# Designing a nanobody against an mRNA interferase

Our target is an mRNA interferase from Bacillales: MKRGDVYLADLSPVKGSEQGGKRPVVIIQNNTGNKYSPTVIVAAITGKINKAKIPTHVEIDADTYHLDMDSVILLEQIRTIDKKRLLERLTNLSEEKMKEVDNALAISVDLHPLT

Our starting nanobody, numbered sequentially along its chain, is: QVQLVESGGGLVQAGDSLRLSCAASGRTSDIIAMAWFRQAPGKEREFVAAIERFVRATYYADSVRGRFTISKDNAKNTVNLRMNSLKSEDTAIYYCAADVIFRGKNYDSESNYQYWGQGTQVTVSS

A model of the two together, with the target as the first chain:
Amino acid sequence: MKRGDVYLADLSPVKGSEQGGKRPVVIIQNNTGNKYSPTVIVAAITGKINKAKIPTHVEIDADTYHLDMDSVILLEQIRTIDKKRLLERLTNLSEEKMKEVDNALAISVDLHPLT
Amino acid sequence: QVQLVESGGGLVQAGDSLRLSCAASGRTSDIIAMAWFRQAPGKEREFVAAIERFVRATYYADSVRGRFTISKDNAKNTVNLRMNSLKSEDTAIYYCAADVIFRGKNYDSESNYQYWGQGTQVTVSS
Repeated sequence: MKRGDVYLADLSPVKGSEQGGKRPVVIIQNNTGNKYSPTVIVAAITGKINKAKIPTHVEIDADTYHLDMDSVILLEQIRTIDKKRLLERLTNLSEEKMKEVDNALAISVDLHPLT
Repeated sequence: QVQLVESGGGLVQAGDSLRLSCAASGRTSDIIAMAWFRQAPGKEREFVAAIERFVRATYYADSVRGRFTISKDNAKNTVNLRMNSLKSEDTAIYYCAADVIFRGKNYDSESNYQYWGQGTQVTVSS
């Protein structure tokens, strides 16, 4: 698995407004961690809803990535999970899309973007 | 906690087309795949078609491939089965099923599905 891969994951159980259930997630952990750690850092993906844009959200096109519907990566919904919660690799994001993810993640966790 | 309701069954002649629909309600966010199965009188229930929720992937029994098309409307949490070139052998009760657990890509197995509809009768007269 590599940074930018999209997996189906089981995020249950959760509490409150957390994104739970079985859903797509994107791997945002560095590839050294992806190779050697039993855990992985992910961001939740949900179906695109016609709502106001939020700077921690990254849109992904269904046709480009072979997903069922246009979707949104939620960089405010990040989680460390055991790799055993990963069920199946669905697709992978382009380098260009991952630059958008990097910017949204930096905003979400209040980091200065690296130029 | 998922409820499934089938509709669109009926009596048709061989060669006709028919469209079945299955509406899901309740905890639909847990659904990862939906399927159609059928049971003819005196026979075991058999797989017809399945569709995944998050990717564009469909699966068909060999006996219906090229004649039946499974599709979905995620906004309405429905799946449809368009049945073309119907034969008398297609006469059966058609059941909608939902997978909320994921045990692998054995979508042709009844044990892969945790929720079932009541069924809708399709009768194809020659």

Nothing here is measured in a lab; every structure and every effect on binding is a computational prediction.

## The CDR loops and the target's E88

We begin with R53->P and K105->S, and the predicted binding outlook is strongly negative. In the baseline, our best design so far, the binder's R53 in CDR2 only grazes the target's D68, while K105 in CDR3 forms a salt bridge with the target's E88. The variant has no reliable bound structure. Serine gives up the charge and proline may distort the loop, but we can't separate the two.

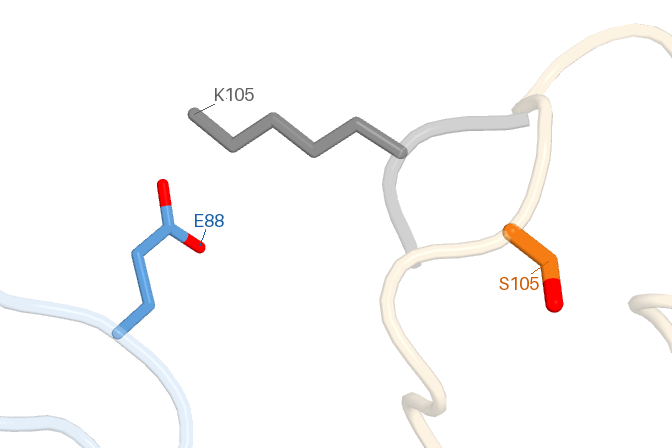
K105->S near the target's E88, overlaid on the earlier pose, with the old side chain gray, the new one orange and target residues blue. In every panel, a dashed line is a polar contact in that particular model; the description keeps to bonds found in a majority of the models.

Next come V55->E and I101->G. Predicted affinity worsens sharply, and the model cannot confidently place the binder. Its V55 normally rests against the target's L90, and its I101 brushes the target's K22. A charge beside leucine could be costly, as could a floppier CDR3.

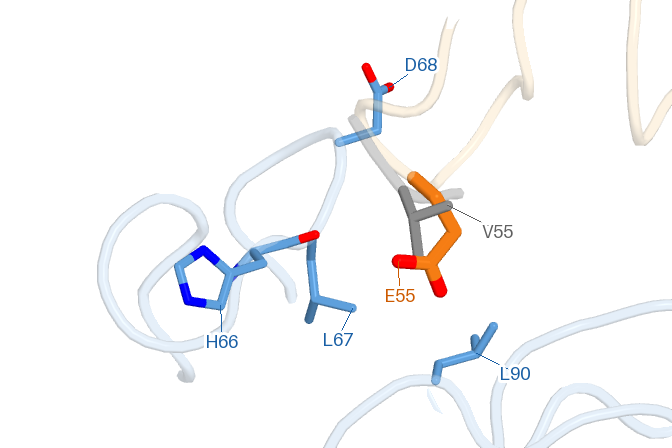
V55->E overlaid on the earlier pose, with the target's H66, L67, D68 and L90.

E52->R with F102->Y is likely a large improvement. The binder's E52 sits close to the target's E88, negative against negative, and arginine turns that repulsion into a salt bridge. In CDR3, tyrosine lies against the target's L87 and E88 just as phenylalanine does. The binder's F54 also adds a backbone hydrogen bond to the target's D68. Charge reversal is the natural explanation, though neither swap is tested alone. Both enter the baseline.

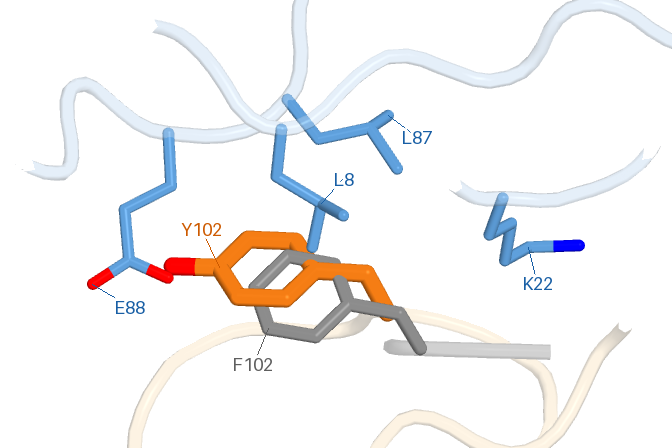
F102->Y with the target's L8, K22, L87 and E88.

## CDR1 and CDR3

Here's what D30->N does: it leaves predicted affinity about unchanged. The binder's D30, in CDR1, lightly touches the target's S12, G21 and K22, while asparagine hydrogen-bonds to the K22 backbone. That bond brings no clear benefit, so we keep D30.

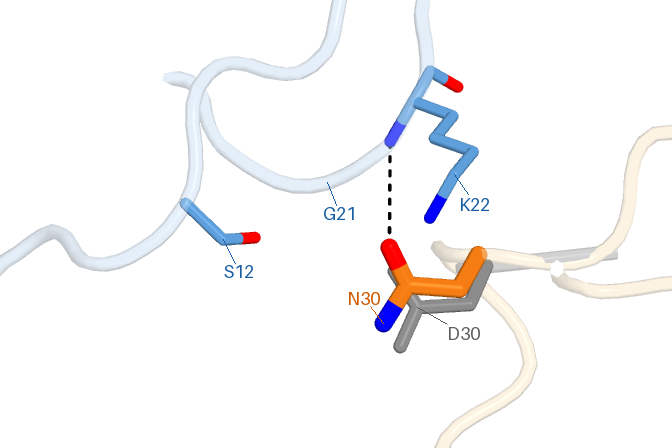
D30->N with the target's S12, G21 and K22.

Now the binder is altered by D99->R, and its modelled grip tightens. Neither residue at this CDR3 position makes a lasting contact with the target, so the contacts don't explain the gain. An effect on loop shape or overall charge is possible. R99 joins the baseline.

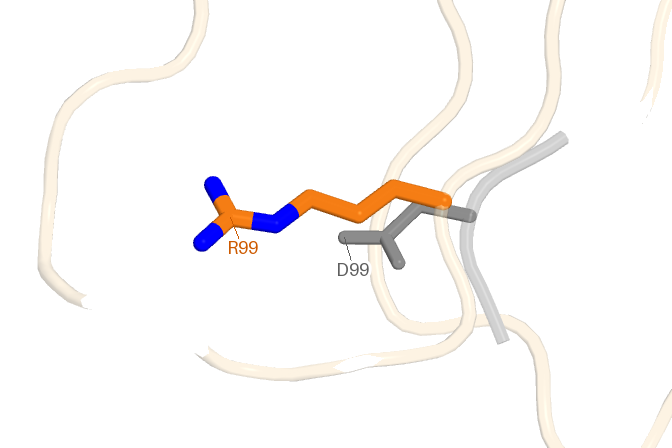
D99->R, with no target residue near enough to draw.

For K105->F with N112->A, the predicted outlook is negative. The binder's lysine lies along the target's E88, whereas phenylalanine hardly reaches it. Position 112 has no stable target contact either way, and the binder's Y107 picks up a hydrogen bond to E88. Losing a positive charge beside that glutamate may be the cost. We discard the pair.

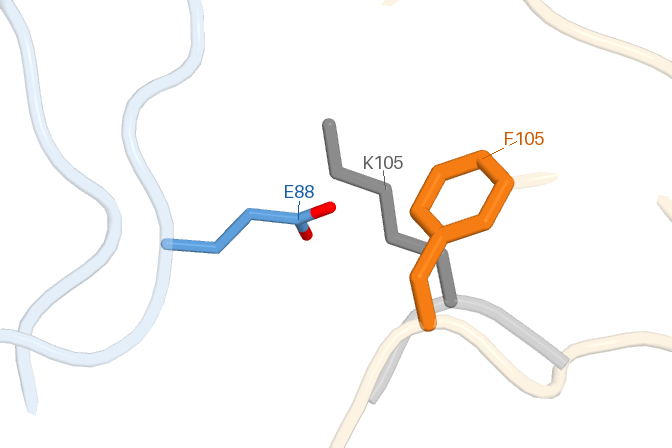
K105->F beside the target's E88.

## CDR2 and its neighbors

Take V55->Q together with Y102->D. Expected affinity falls steeply, and no dependable complex emerges. The binder gives up both the valine against the target's L90 and the ring against L87 and E88. Aspartate would also put a negative charge back near E88, though either swap could contribute.

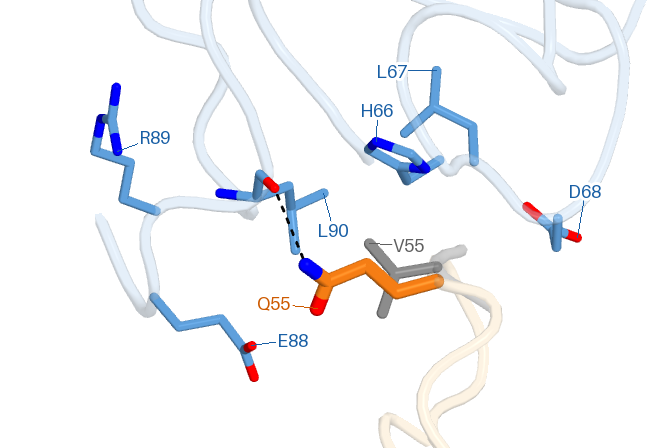
V55->Q with the target's H66, L67, D68, E88, R89 and L90.

F54->N is likely a major setback. In the baseline, the binder's F54 nestles against the target's L8, K22, R23 and P24, while its backbone hydrogen-bonds to D68. With asparagine, the binder's placement becomes uncertain. A small polar group presumably can't replace a broad ring against these largely nonpolar surfaces.

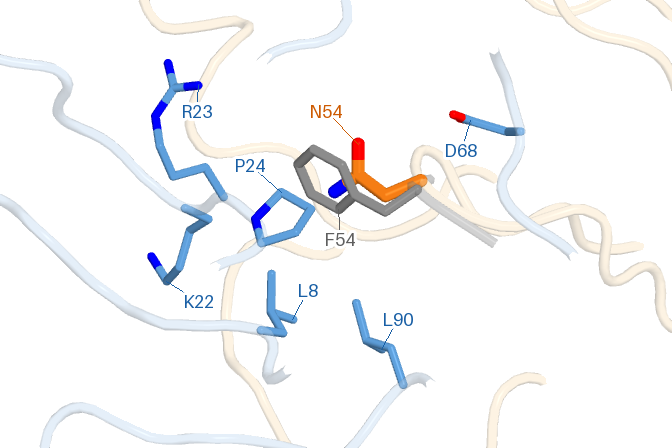
F54->N overlaid on the earlier pose, with the target's L8, K22, R23, P24, D68 and L90.

Here's what R52->K and V55->Q do: they lower predicted affinity. Lysine preserves the salt bridge to the target's E88. Glutamine still touches the target's L90 and hydrogen-bonds to the backbones of H66 and L90. But the binder's R56 slips off the target's A62 and D63, and its F54 loses a backbone bond to D68. New hydrogen bonds apparently don't make up for the rearrangement, and the baseline stands.

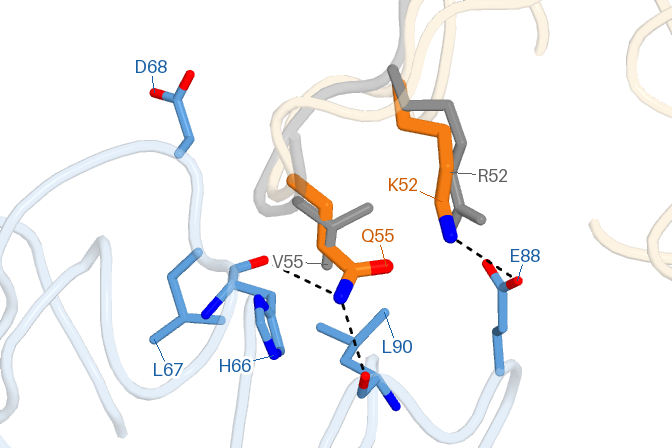
V55->Q and R52->K with the target's H66, L67, D68, E88 and L90.

## The target's E88 and K22

We alter CDR3 with V100->I and Y102->R, and the modelled grip loosens greatly. Isoleucine keeps the backbone hydrogen bond to the target's K22. Arginine still lies against the target's L87 and E88, even adding a salt bridge to E88, but the binder's K105 loses its contact there. Perhaps the site prefers a ring, or positive charges crowd each other; the isoleucine could also be responsible.

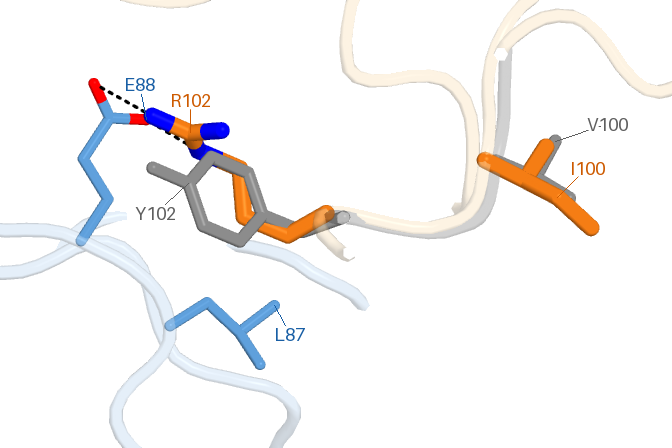
Y102->R and V100->I with the target's L87 and E88.

For I32->V, back in CDR1, the predicted outlook is negative. The binder's isoleucine touches the target's L8 and K22, and the shorter valine reaches only K22. Across the interface, the binder's Y102 gains a hydrogen bond to E88 while its K105 comes away. Valine may fill the space less well, and we keep I32.

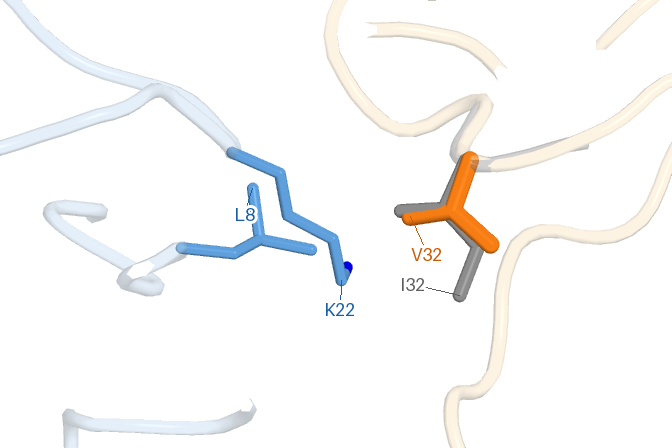
I32->V with the target's L8 and K22.

Next is S29->D combined with I32->V. Computed affinity again worsens relative to the baseline. The binder's residue 29 bonds to the target's K22 backbone to backbone, which serine and aspartate both allow. Valine once more misses the target's L8. Since I32->V alone gives a similar result, the aspartate seems to offer no rescue.

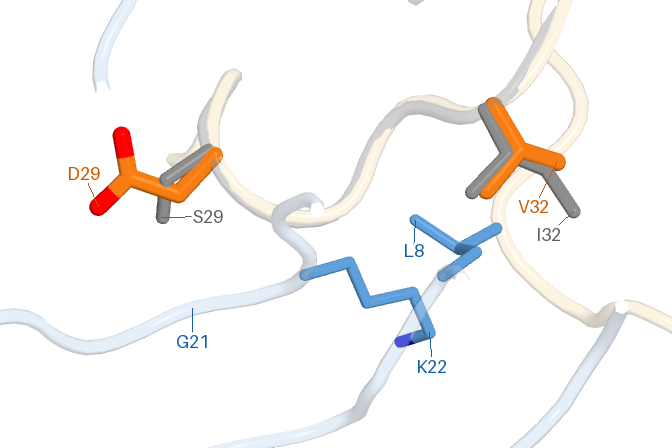
S29->D and I32->V with the target's L8, G21 and K22.

## CDR2 along the target's H66 to D68

F54->L with Y107->R is likely a severe setback, and it yields no trustworthy bound structure. The binder's Y107 only skims the target's E88 in the baseline, whereas F54 is extensively engaged. Leucine is hydrophobic but lacks the flat ring, which makes it a plausible cause, although the pairing leaves that open.

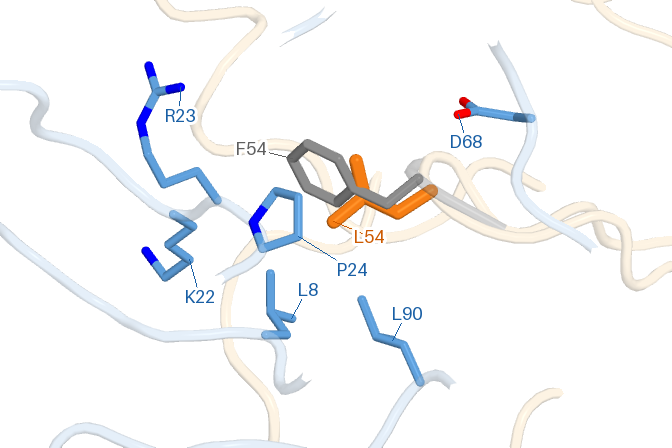
F54->L with the target's L8, K22, R23, P24, D68 and L90.

Here's what R56->G does: it lowers predicted affinity dramatically. The binder's arginine lies against the target's A62, D63 and L67, forms a salt bridge with D63, and hydrogen-bonds to the backbones of H66 and L67. Glycine retains only glancing contact with H66 and D68. Arginine's reach and charge both seem to matter, and glycine may slacken the loop too.

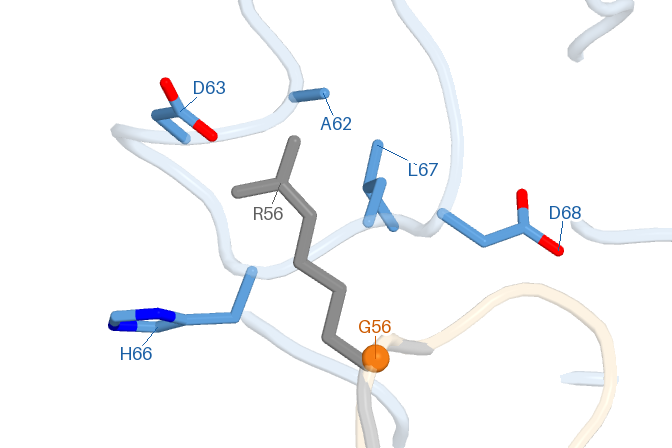
R56->G with the target's A62, D63, H66, L67 and D68.

The binder is now altered by F54->R, and its expected grip becomes far weaker. Arginine keeps the backbone bonds to the target's D68, touches R23 and P24, and hydrogen-bonds to the K22 backbone. But it loses L8 and brings its positive charge close to R23. Like the other replacements here, it suggests that this site wants an aromatic ring.

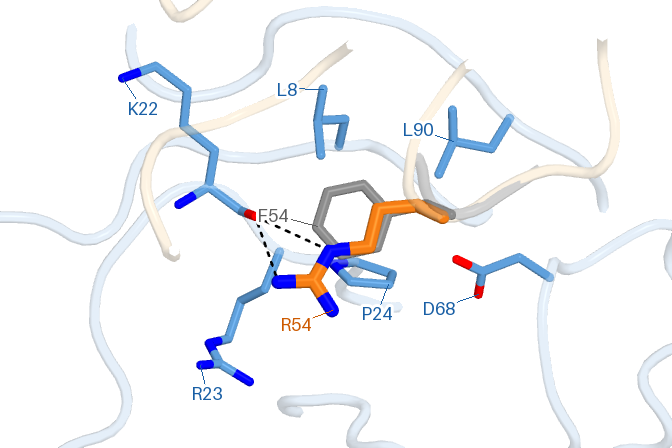
F54->R with the target's L8, K22, R23, P24, D68 and L90.

For V55->R, the predicted outlook is negative. The binder trades nonpolar contact with the target's L90 for a hydrogen bond to that residue's backbone, and its R56 loses touch with the target's A62. This looks like a poor exchange, so valine stays.

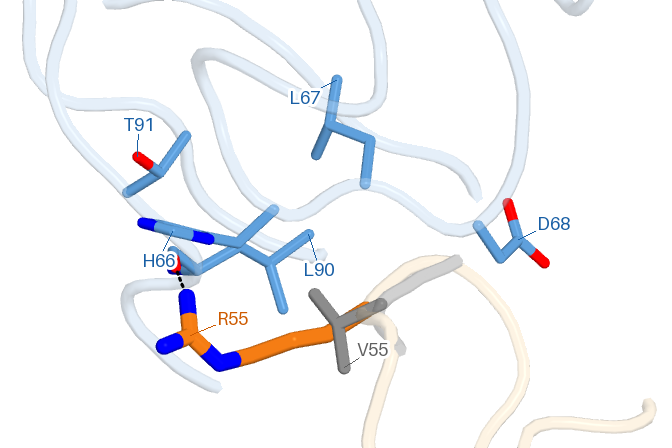
V55->R with the target's H66, L67, D68, L90 and T91.

Then we have V55->S. Predicted affinity drops sharply. Serine makes only faint contact with the target's H66, L67, D68 and L90, and the binder's R56 again leaves A62. Every polar replacement we've seen here, alone or paired, fares worse, which suggests that valine's compact hydrophobic shape suits the spot.

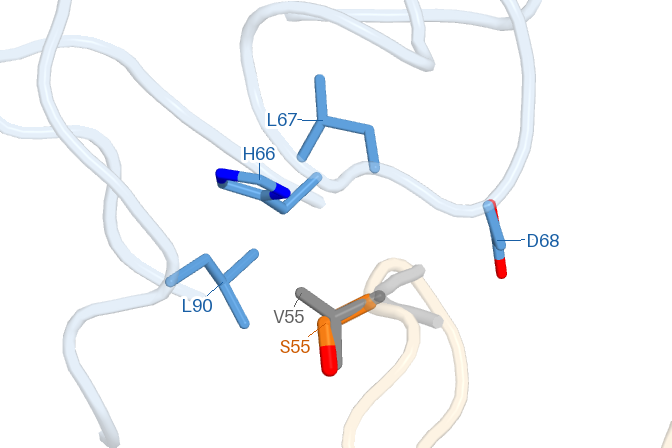
V55->S with the target's H66, L67, D68 and L90.

## CDR1 beside the target's K22

I32->W is likely a wash, and the baseline stays. Tryptophan touches the target's K22 but not L8. The binder's D30 loses a salt bridge it has with K22 in the current baseline and sits near the target's negative D10, while the binder's Y102 gains a hydrogen bond to E88. Valine also misses L8, so that contact alone can't explain the outcomes here; bulk against K22 may matter more.

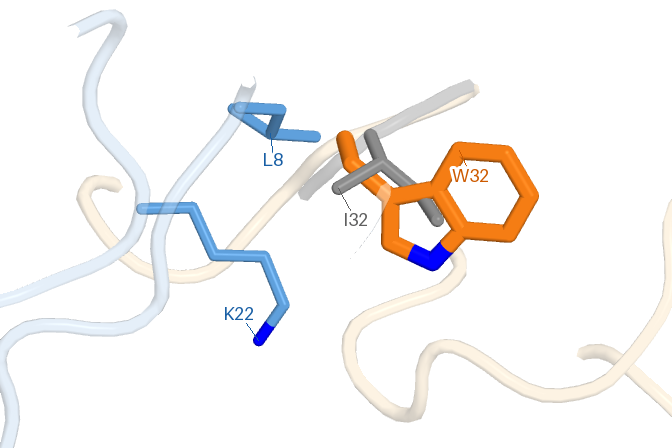
I32->W with the target's L8 and K22.

## What the target wants

Our best design carries E52->R, D99->R and F102->Y. It has a confidently modelled interface and is predicted to bind far better than the starting nanobody.

Its sequence is: QVQLVESGGGLVQAGDSLRLSCAASGRTSDIIAMAWFRQAPGKEREFVAAIRRFVRATYYADSVRGRFTISKDNAKNTVNLRMNSLKSEDTAIYYCAARVIYRGKNYDSESNYQYWGQGTQVTVSS

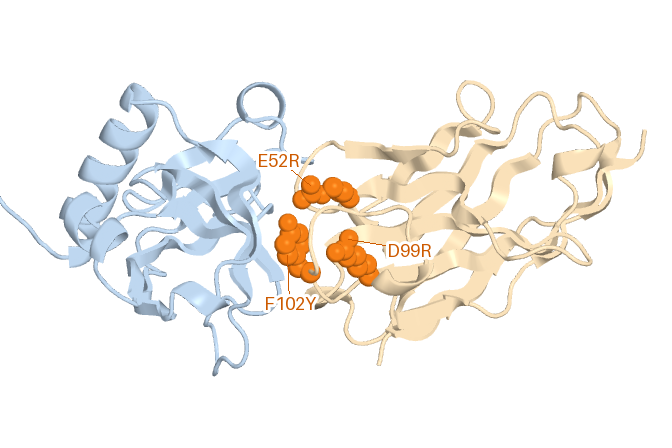
The final complex, with the target pale blue, the binder pale orange and side chains that differ from the start as orange spheres.

The predictions favor an interface built around the binder's CDR2: phenylalanine at 54 against the target's L8 and K22 to P24, a compact hydrophobic valine at 55 against L90, and arginine at 56 reaching D63. Around the target's E88, they favor positive side chains at binder positions 52 and 105 and an aromatic ring at 102, though that evidence comes from paired swaps.

They also favor a hydrophobic residue larger than valine at binder position 32 and, for reasons the contacts don't reveal, arginine over aspartate at 99. The modelled complex draws further support from the binder's framework K72, paired with the target's D68, and from backbone bonds linking the binder's S29 and V100 to the target's K22.

What the predictions discourage is negative charge facing E88, polar or charged side chains at binder positions 54 and 55, and removal of the arginine at 56. On this target, an extra hydrogen bond or salt bridge doesn't appear to repay the loss of a well-fitted nonpolar side chain.